Student: The target is a regulator of ribonuclease activity B domain-containing protein from Aequorivita, possibly just one domain of it.

Target sequence: MSRKKANKRIFEILHAFGDDGQEKRPVTHWFYFEKRKDLKLFESYAWDIGFQTSVKHLRKRKNYDKLLLIIYRVESVNKSFIDFDTMEFFEIAKKYNGIYDGWETPIEMD

Starting nanobody: EVQLVESGGGLVQAGGSLRLSCVASGITISGRSMAWYRQPPGNERDWVATIFRRGTFYADSVKGRFTVSRDNAKNTLYLQMNSLEPEDTATYYCWDYVNGIWGQGTLVTVSS

The predicted pose of the binder on its target:
Amino acid sequence: MSRKKANKRIFEILHAFGDDGQEKRPVTHWFYFEKRKDLKLFESYAWDIGFQTSVKHLRKRKNYDKLLLIIYRVESVNKSFIDFDTMEFFEIAKKYNGIYDGWETPIEMD
Amino acid sequence: EVQLVESGGGLVQAGGSLRLSCVASGITISGRSMAWYRQPPGNERDWVATIFRRGTFYADSVKGRFTVSRDNAKNTLYLQMNSLEPEDTATYYCWDYVNGIWGQGTLVTVSS
């Protein structure tokens, strides 16, 4: 599923629960890197654009070490902005030998 | 071919102002994350400001004095520099995060 189609589906779910995205909520993006130096390059970019970050060292059953980078901030969500953000994050993560695994946000019902 | 060309640098007295331009070709800068960096003589490049689709961000040393902006119709990134100090003397570069490309730089010299 393309990134734009995945984003559209997330917004359809939000709208189905009466959430138009206007209320600020945590928005979290997930990235995987094999090398700490590559993660640090992406992390620097994330700080430059106003995100907070968290790093975890993961081990998997395949015995590969992975580094998880989580970037996040509290913001409203809009399909057009998210499409741009996720495309840019994908391109830059790829440049630094990382994998962008998508984003999530809680539903804000009222 | 993607190119970034900076201009607008020069000699200015402390307290003065300059506006730098970065004209992009080969890409459309609208909505892209772009930055200004500067390299003081004999030093490493330091981050100055970043423009993101949903905001602008500044190094502490330039907050309140510098403003990053863009003109989408001219495909040009700007850095408005006010209240210049001798410590702002540097070659200024624009940076495209997506392609990892620098411009050639424009020299700003601030005299006392």
């Amino acid at each position: 599923m393309s990134r734009k189609k995945a984003n559209k589906r997330i917004f359809e779910i939000l709208h189905a629960f009466g959430d138009d995205g206007q209320e600020k909520r945590p928005v979290t993006h997930w990235f995987y890197f094999e090398k700490r130096k590559d993660l640090k390059l992406f992390e620097s970019y994330a700080w430059d654009i106003g995100f907070q970050t968290s790093v975890k060292h993961l081990r998997k059953r395949k015995n590969y070490d992975k580094l998880l980078l989580i970037i996040y901030r509290v913001e409203s969500v809009n399909k057009s902005f998210i499409d741009f953000d996720t495309m840019e994050f994908f391109e830059i993560a790829k440049k630094y030998n990382g994998i962008y695994d998508g984003w999530e946000t809680p539903i804000e019902m009222d | 071919e993607v190119q970034l060309v900076e201009s607008g640098g020069g000699l200015v007295q402390a307290g003065g102002s300059l506006r730098l331009s970065c004209v992009a070709s080969g890409i459309t800068i609208s909505g892209r994350s772009m930055a200004w960096y500067r390299q003081p003589p004999g030093n490493e490049r330091d981050w100055v400001a970043t423009i993101f689709r949903r905001g602008t961000f500044y190094a502490d040393s330039v907050k309140g004095r510098f403003t990053v902006s863009r003109d989408n119709a001219k495909n040009t990134l700007y850095l408005q520099m006010n209240s210049l100090e001798p410590e702002d003397t540097a070659t200024y570069y624009c940076w495209d995060y997506v392609n990892g490309i620098w411009g050639q730089g424009t020299l700003v010299t601030v005299s006392s």

Where is the site?

Tutor: It is mostly helical, taking in target residues from Leu41 to Ile49 and from Ser80 to Tyr96, plus loop residue Gly50 and strand residue Arg73. Numbering is sequential along each chain, with no antibody scheme. All structures and outcomes here are computed, and none is backed by experiment.

Student: The first step is p.Ser33Leu in the binder's CDR1, where serine hydrogen-bonds to target Glu88 through side chain and backbone. What happens?

Tutor: It ranks far lower, with no reliable pose. Leucine adds bulk and has no hydroxyl to offer the carboxylate.

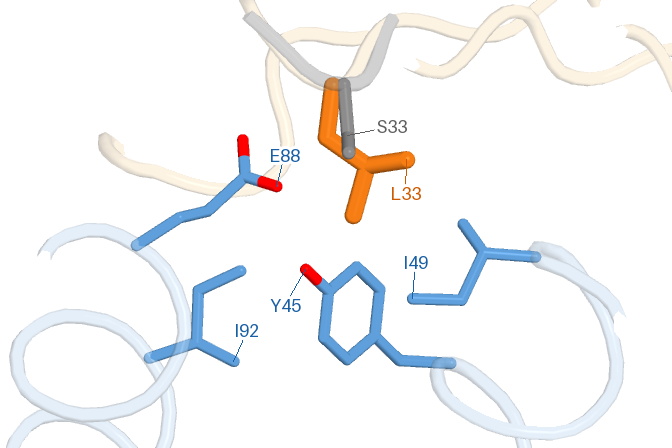
Mutation p.Ser33Leu on the earlier pose near target Glu88 and Ile92, with the old side chain gray, the new orange and target residues blue. In every panel, a dashed line is a polar contact in that particular model; the text goes by what most predictions agree on, which may be fewer bonds.

Student: What about p.Ser33His, a polar partner for Glu88?

Tutor: The predicted effect is strongly negative, and the placement is uncertain. Histidine can donate a hydrogen bond, but its ring may not fit.

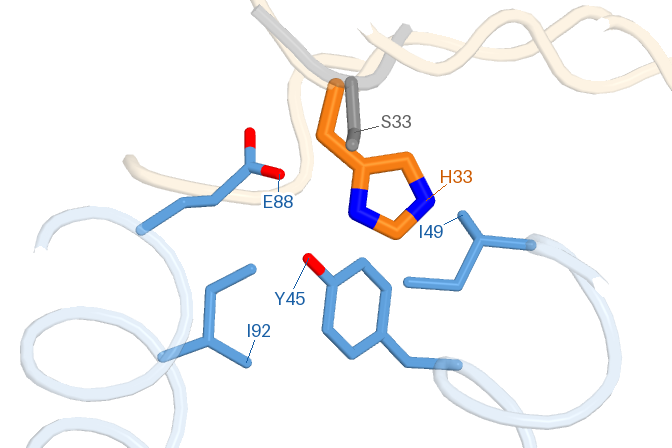
Mutation p.Ser33His on the earlier pose, near target Tyr45 and Glu88.

Student: Next is p.Arg54His/p.Tyr97Phe. In CDR2, Arg54 forms salt bridges with target Glu75 and Asp85, bonds to the Ser76 backbone, contacts Phe81 and sits near the like-charged Arg73. In CDR3, Tyr97 lies against target Tyr45 and Asp48, hydrogen-bonding to the latter.

Tutor: This is expected to be a much weaker binder, and no pose is dependable. Losing either arginine's charge or tyrosine's hydroxyl could be responsible.

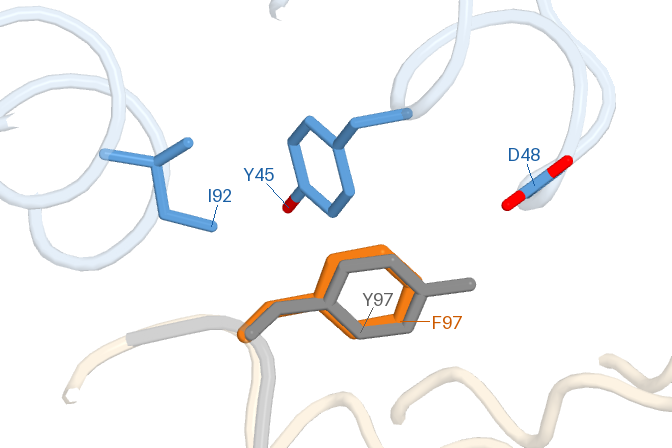
Mutation p.Tyr97Phe on the earlier pose, near target Tyr45 and Asp48.

Student: And p.Ser33Gln, again facing Glu88?

Tutor: It is far inferior by the score, with no settled pose. The amide may reach too far for a bond that serine makes at short range.

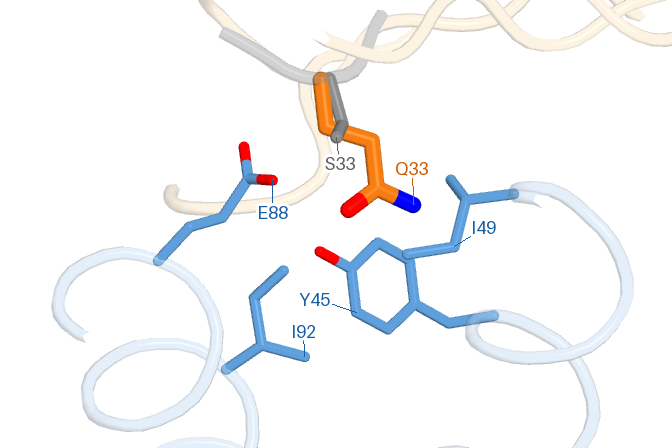
Mutation p.Ser33Gln on the earlier pose, near target Glu88 and Ile92.

Student: How does p.Phe57Trp/p.Asn99Arg fare? Binder Phe57 rests on target Asp48, Ile49 and Gly50, while Asn99 only grazes Lys95.

Tutor: It ranks lower and lacks a trustworthy pose. Arginine might repel Lys95, or the larger ring might fit poorly, but the pair cannot tell us which.

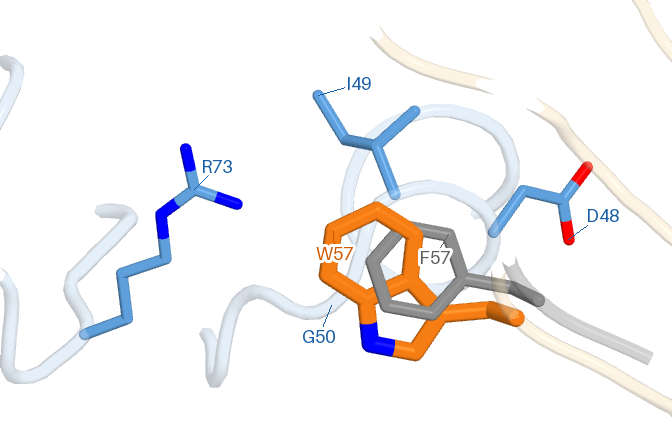
Mutation p.Phe57Trp near target Asp48, Ile49, Gly50 and Arg73.

Student: Does p.Ser33Thr work, keeping a hydroxyl for Glu88?

Tutor: It is predicted to diminish binding sharply, again without a clear pose. Even an extra methyl seems unwelcome, which suggests tight space.

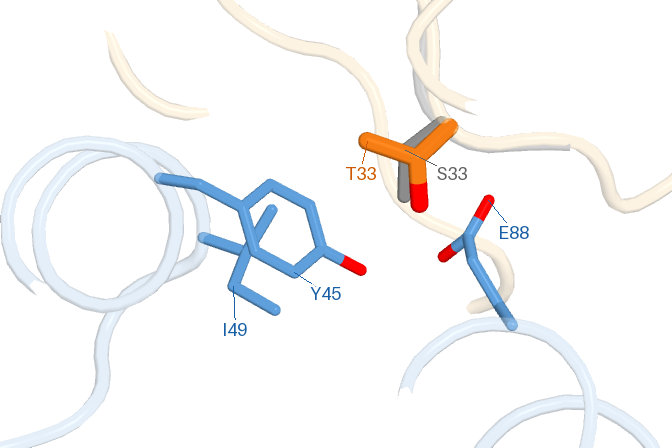
Mutation p.Ser33Thr on the earlier pose, near target Tyr45 and Glu88.

Student: Then p.Arg54Asn/p.Phe57Tyr changes the arginine bridging to Glu75 and Asp85, and the ring over Asp48 to Gly50.

Tutor: The predicted effect is positive, making this the best design so far. Asn54 only brushes Phe81, while Tyr57 keeps the ring contacts and hydrogen-bonds to target Arg73. Binder Ser33 gains a bond to Tyr45, Phe52 reaches Phe89, and Arg53 now nears the like-charged Arg73. The new bonds may offset the lost salt bridges, though neither mutation is isolated.

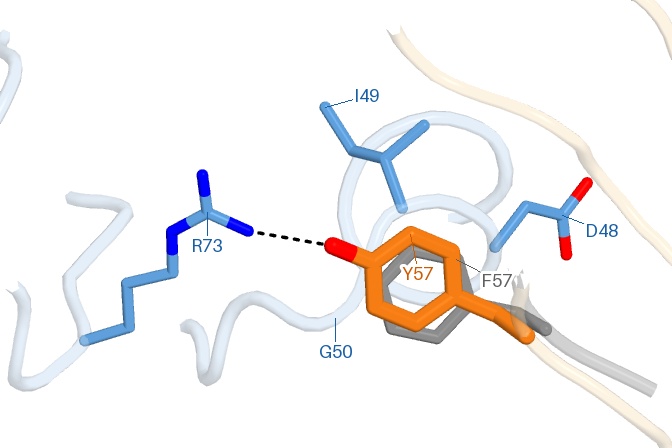
Mutation p.Phe57Tyr near target Asp48, Ile49, Gly50 and Arg73.

Student: What of p.Gly100Asn in CDR3, where glycine hardly meets target Lys95?

Tutor: It ranks far below the best design so far, with no credible pose. A polar amide may suit this patch poorly.

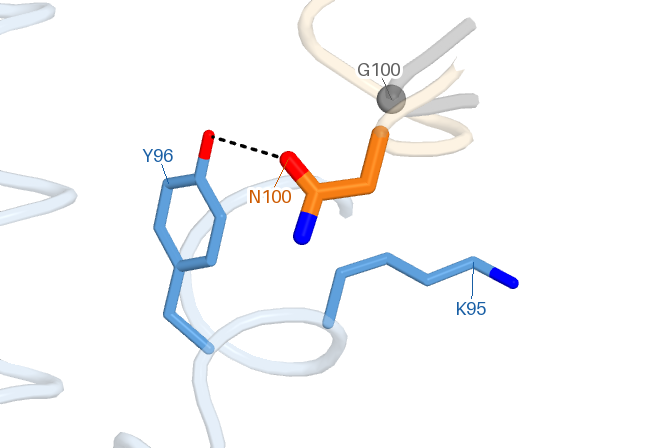
Mutation p.Gly100Asn near target Lys95 and Tyr96.

Student: Now p.Phe52Asn/p.Val98Leu. Binder Phe52 contacts target Ile49, Asp85 and Phe89, and Val98 contacts Glu88 and Ile92.

Tutor: The pair is superior by the score and is carried forward. Asn52 lies against Phe84, and Leu98 against Glu91. Binder Asn54 settles onto Phe81 and bonds to Asp85. Meanwhile Ser33 loses its Tyr45 bond and its backbone bond to Glu88, and Thr50 loosens from Asp48. Perhaps CDR2 seats better, but with gains and losses mixed, the cause is unclear.

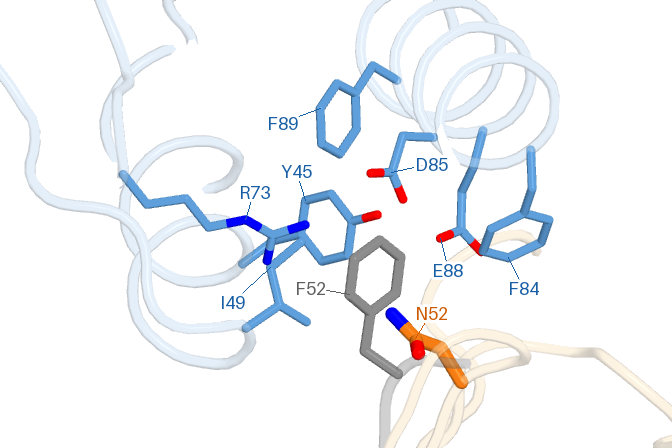
Mutation p.Phe52Asn near target Ile49, Phe84, Asp85 and Phe89.

Student: And p.Gly100Leu, at that glycine beside Lys95?

Tutor: This is predicted to boost binding, so it stays. Leu100 nestles against target Leu41, Lys95 and Tyr96. Leucine, an aromatic ring and lysine's carbon chain offer a greasy surface, which plausibly explains why leucine suits it and asparagine does not.

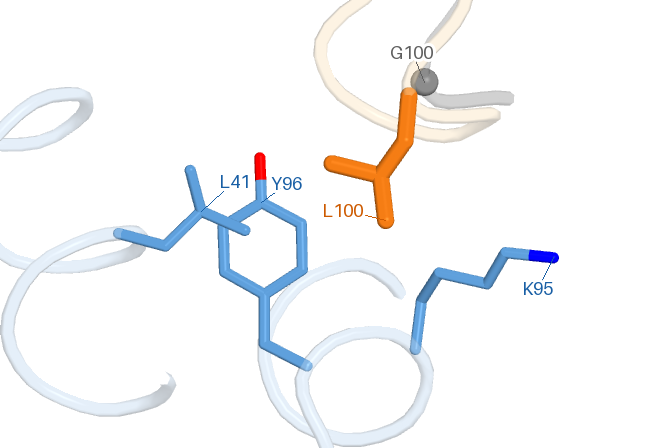
Mutation p.Gly100Leu near target Leu41, Lys95 and Tyr96.

Student: What follows from p.Gly31Asn/p.Tyr97Arg? Binder Gly31 skims target Phe84 and Glu88. Tyr97 holds Tyr45 and Asp48, and now also has a backbone hydrogen bond with Tyr96.

Tutor: It ranks much lower, and the binder adopts a different pose. Asn31 finds no lasting contact. Arg97 forms salt bridges with Asp85 and Glu88, hydrogen-bonds with Tyr45, touches Ile49 and Phe84, and makes a backbone bond with the like-charged Arg73. These apparently cannot replace the earlier arrangement, though either mutation could contribute.

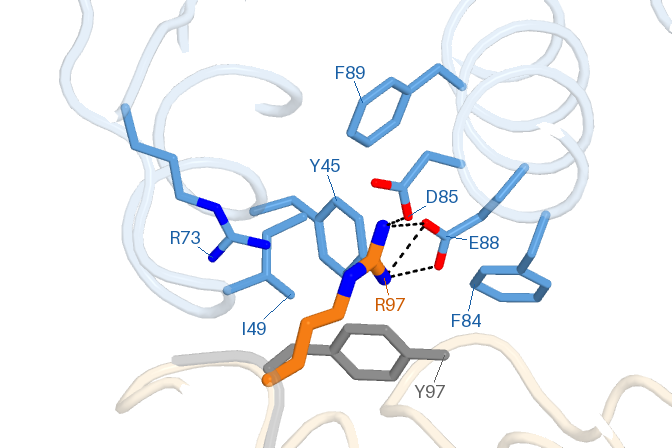
Mutation p.Tyr97Arg, with the old binder laid onto the new pose, near target Arg73, Asp85 and Glu88.

Student: Consider p.Asn54Asp/p.Tyr97Asp. Asn54 now contacts target Phe81 and Phe84 and bonds to Asp85 and the Phe81 backbone, while Tyr97 bonds to Asp48.

Tutor: Expect a far weaker binder, with no convincing pose. Both mutations put a carboxylate where a target aspartate was the partner, so repulsion is a likely reason.

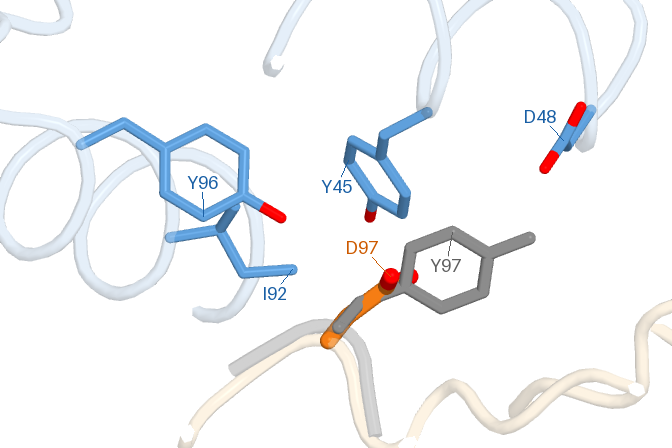
Mutation p.Tyr97Asp on the earlier pose, near target Tyr45 and Asp48.

Student: How about p.Ser33Tyr, with serine still bonded to Glu88?

Tutor: The predicted effect is heavily negative, and the pose is unresolved. Tyrosine's hydroxyl comes on a large ring, so crowding again fits.

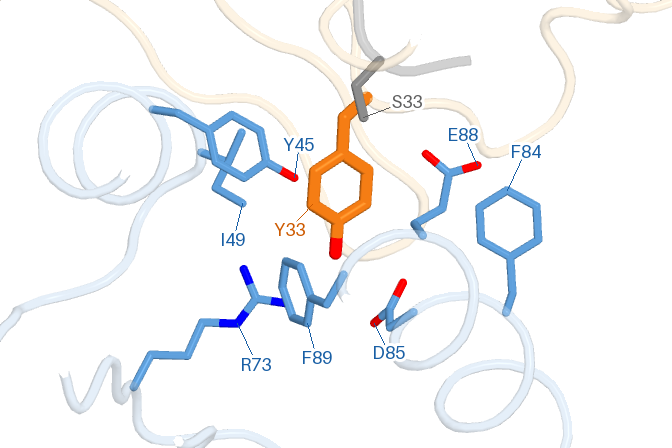
Mutation p.Ser33Tyr near target Tyr45, Ile49 and Glu88.

Student: And p.Tyr57Asp? That tyrosine now rests just on target Ile49.

Tutor: By the score it is much inferior, with no firm placement. It probably gives up nonpolar cover for Ile49 while bringing negative charge near Asp48.

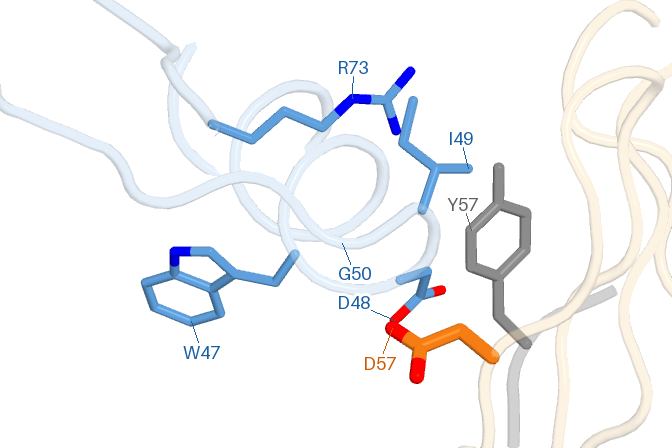
Mutation p.Tyr57Asp near target Asp48, Ile49 and Arg73.

Student: Next, p.Thr50Leu/p.Leu98Met. Binder Thr50 is in faint contact with target Asp48 and Ile49, and Leu98 lies on Glu91 and Ile92.

Tutor: Predicted binding diminishes greatly, and no pose can be trusted. Leucine may crowd Asp48, or flexible methionine may fit less snugly, but the contacts do not settle it.

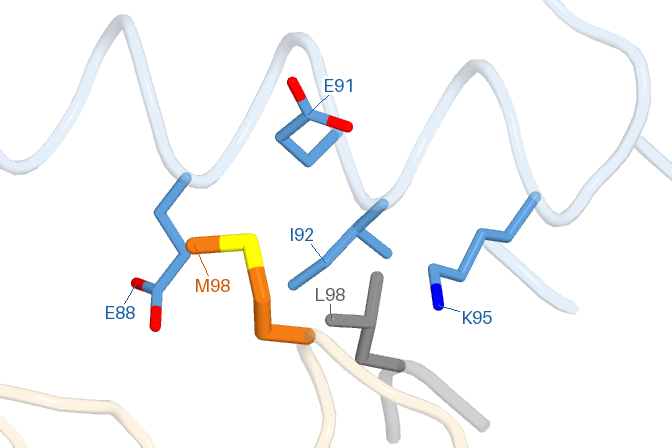
Mutation p.Leu98Met near target Glu91 and Ile92.

Student: What does p.Tyr57Trp do to the ring on Ile49?

Tutor: It is expected to be a stronger binder and is kept. Trp57 still covers Ile49 and adds a hydrogen bond to its backbone, presumably from the indole nitrogen, while binder Thr50 regains Asp48. The earlier setback with tryptophan may therefore reflect p.Asn99Arg or the different surrounding residues.

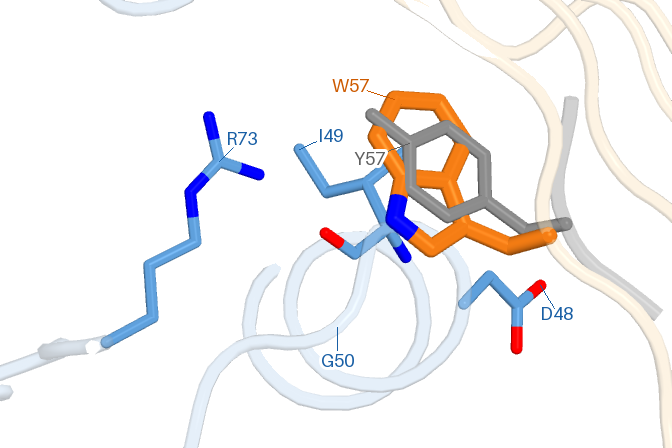
Mutation p.Tyr57Trp near target Asp48, Ile49 and Gly50.

Student: Which design is best overall?

Tutor: The one carrying p.Phe52Asn/p.Arg54Asn/p.Tyr57Trp/p.Val98Leu/p.Gly100Leu, counting position 57 from its intermediate tyrosine. It ranks far above the start, with a confidently predicted interface.

Its sequence: EVQLVESGGGLVQAGGSLRLSCVASGITISGRSMAWYRQPPGNERDWVATINRNGTWYADSVKGRFTVSRDNAKNTLYLQMNSLEPEDTATYYCWDYLNLIWGQGTLVTVSS

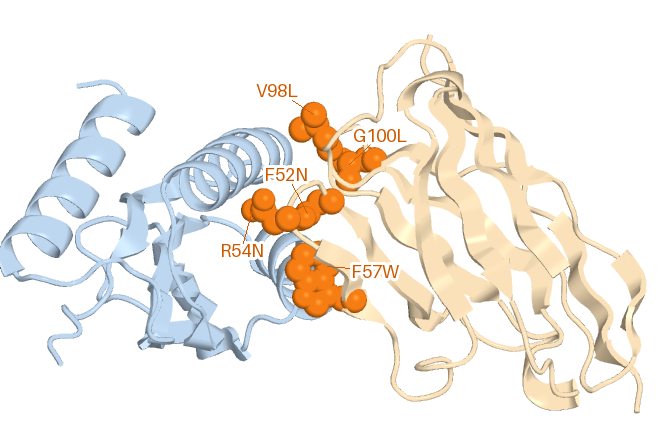
The final complex, target pale blue and binder pale orange, with side chains that differ from the start as orange spheres.

Student: So what does this target want from a binder?

Tutor: The predictions favor small Ser33 bonding to target Glu88, tryptophan at 57 over Ile49, and leucine at 100 against Leu41, Lys95 and Tyr96. They also favor keeping Tyr97 at Tyr45 and Asp48, although it is never changed alone. Binder framework residues Tyr37, Trp47 and Thr50 surround Asp48 too.

With less certainty, since they arrive in paired mutations, the predictions favor neutral asparagines at 52 and 54 along target Phe81, Phe84 and Asp85, and leucine at 98 on Glu91 and Ile92. They argue against anything larger than serine at 33, a polar amide at 100, and acidic side chains facing Asp48 or Asp85.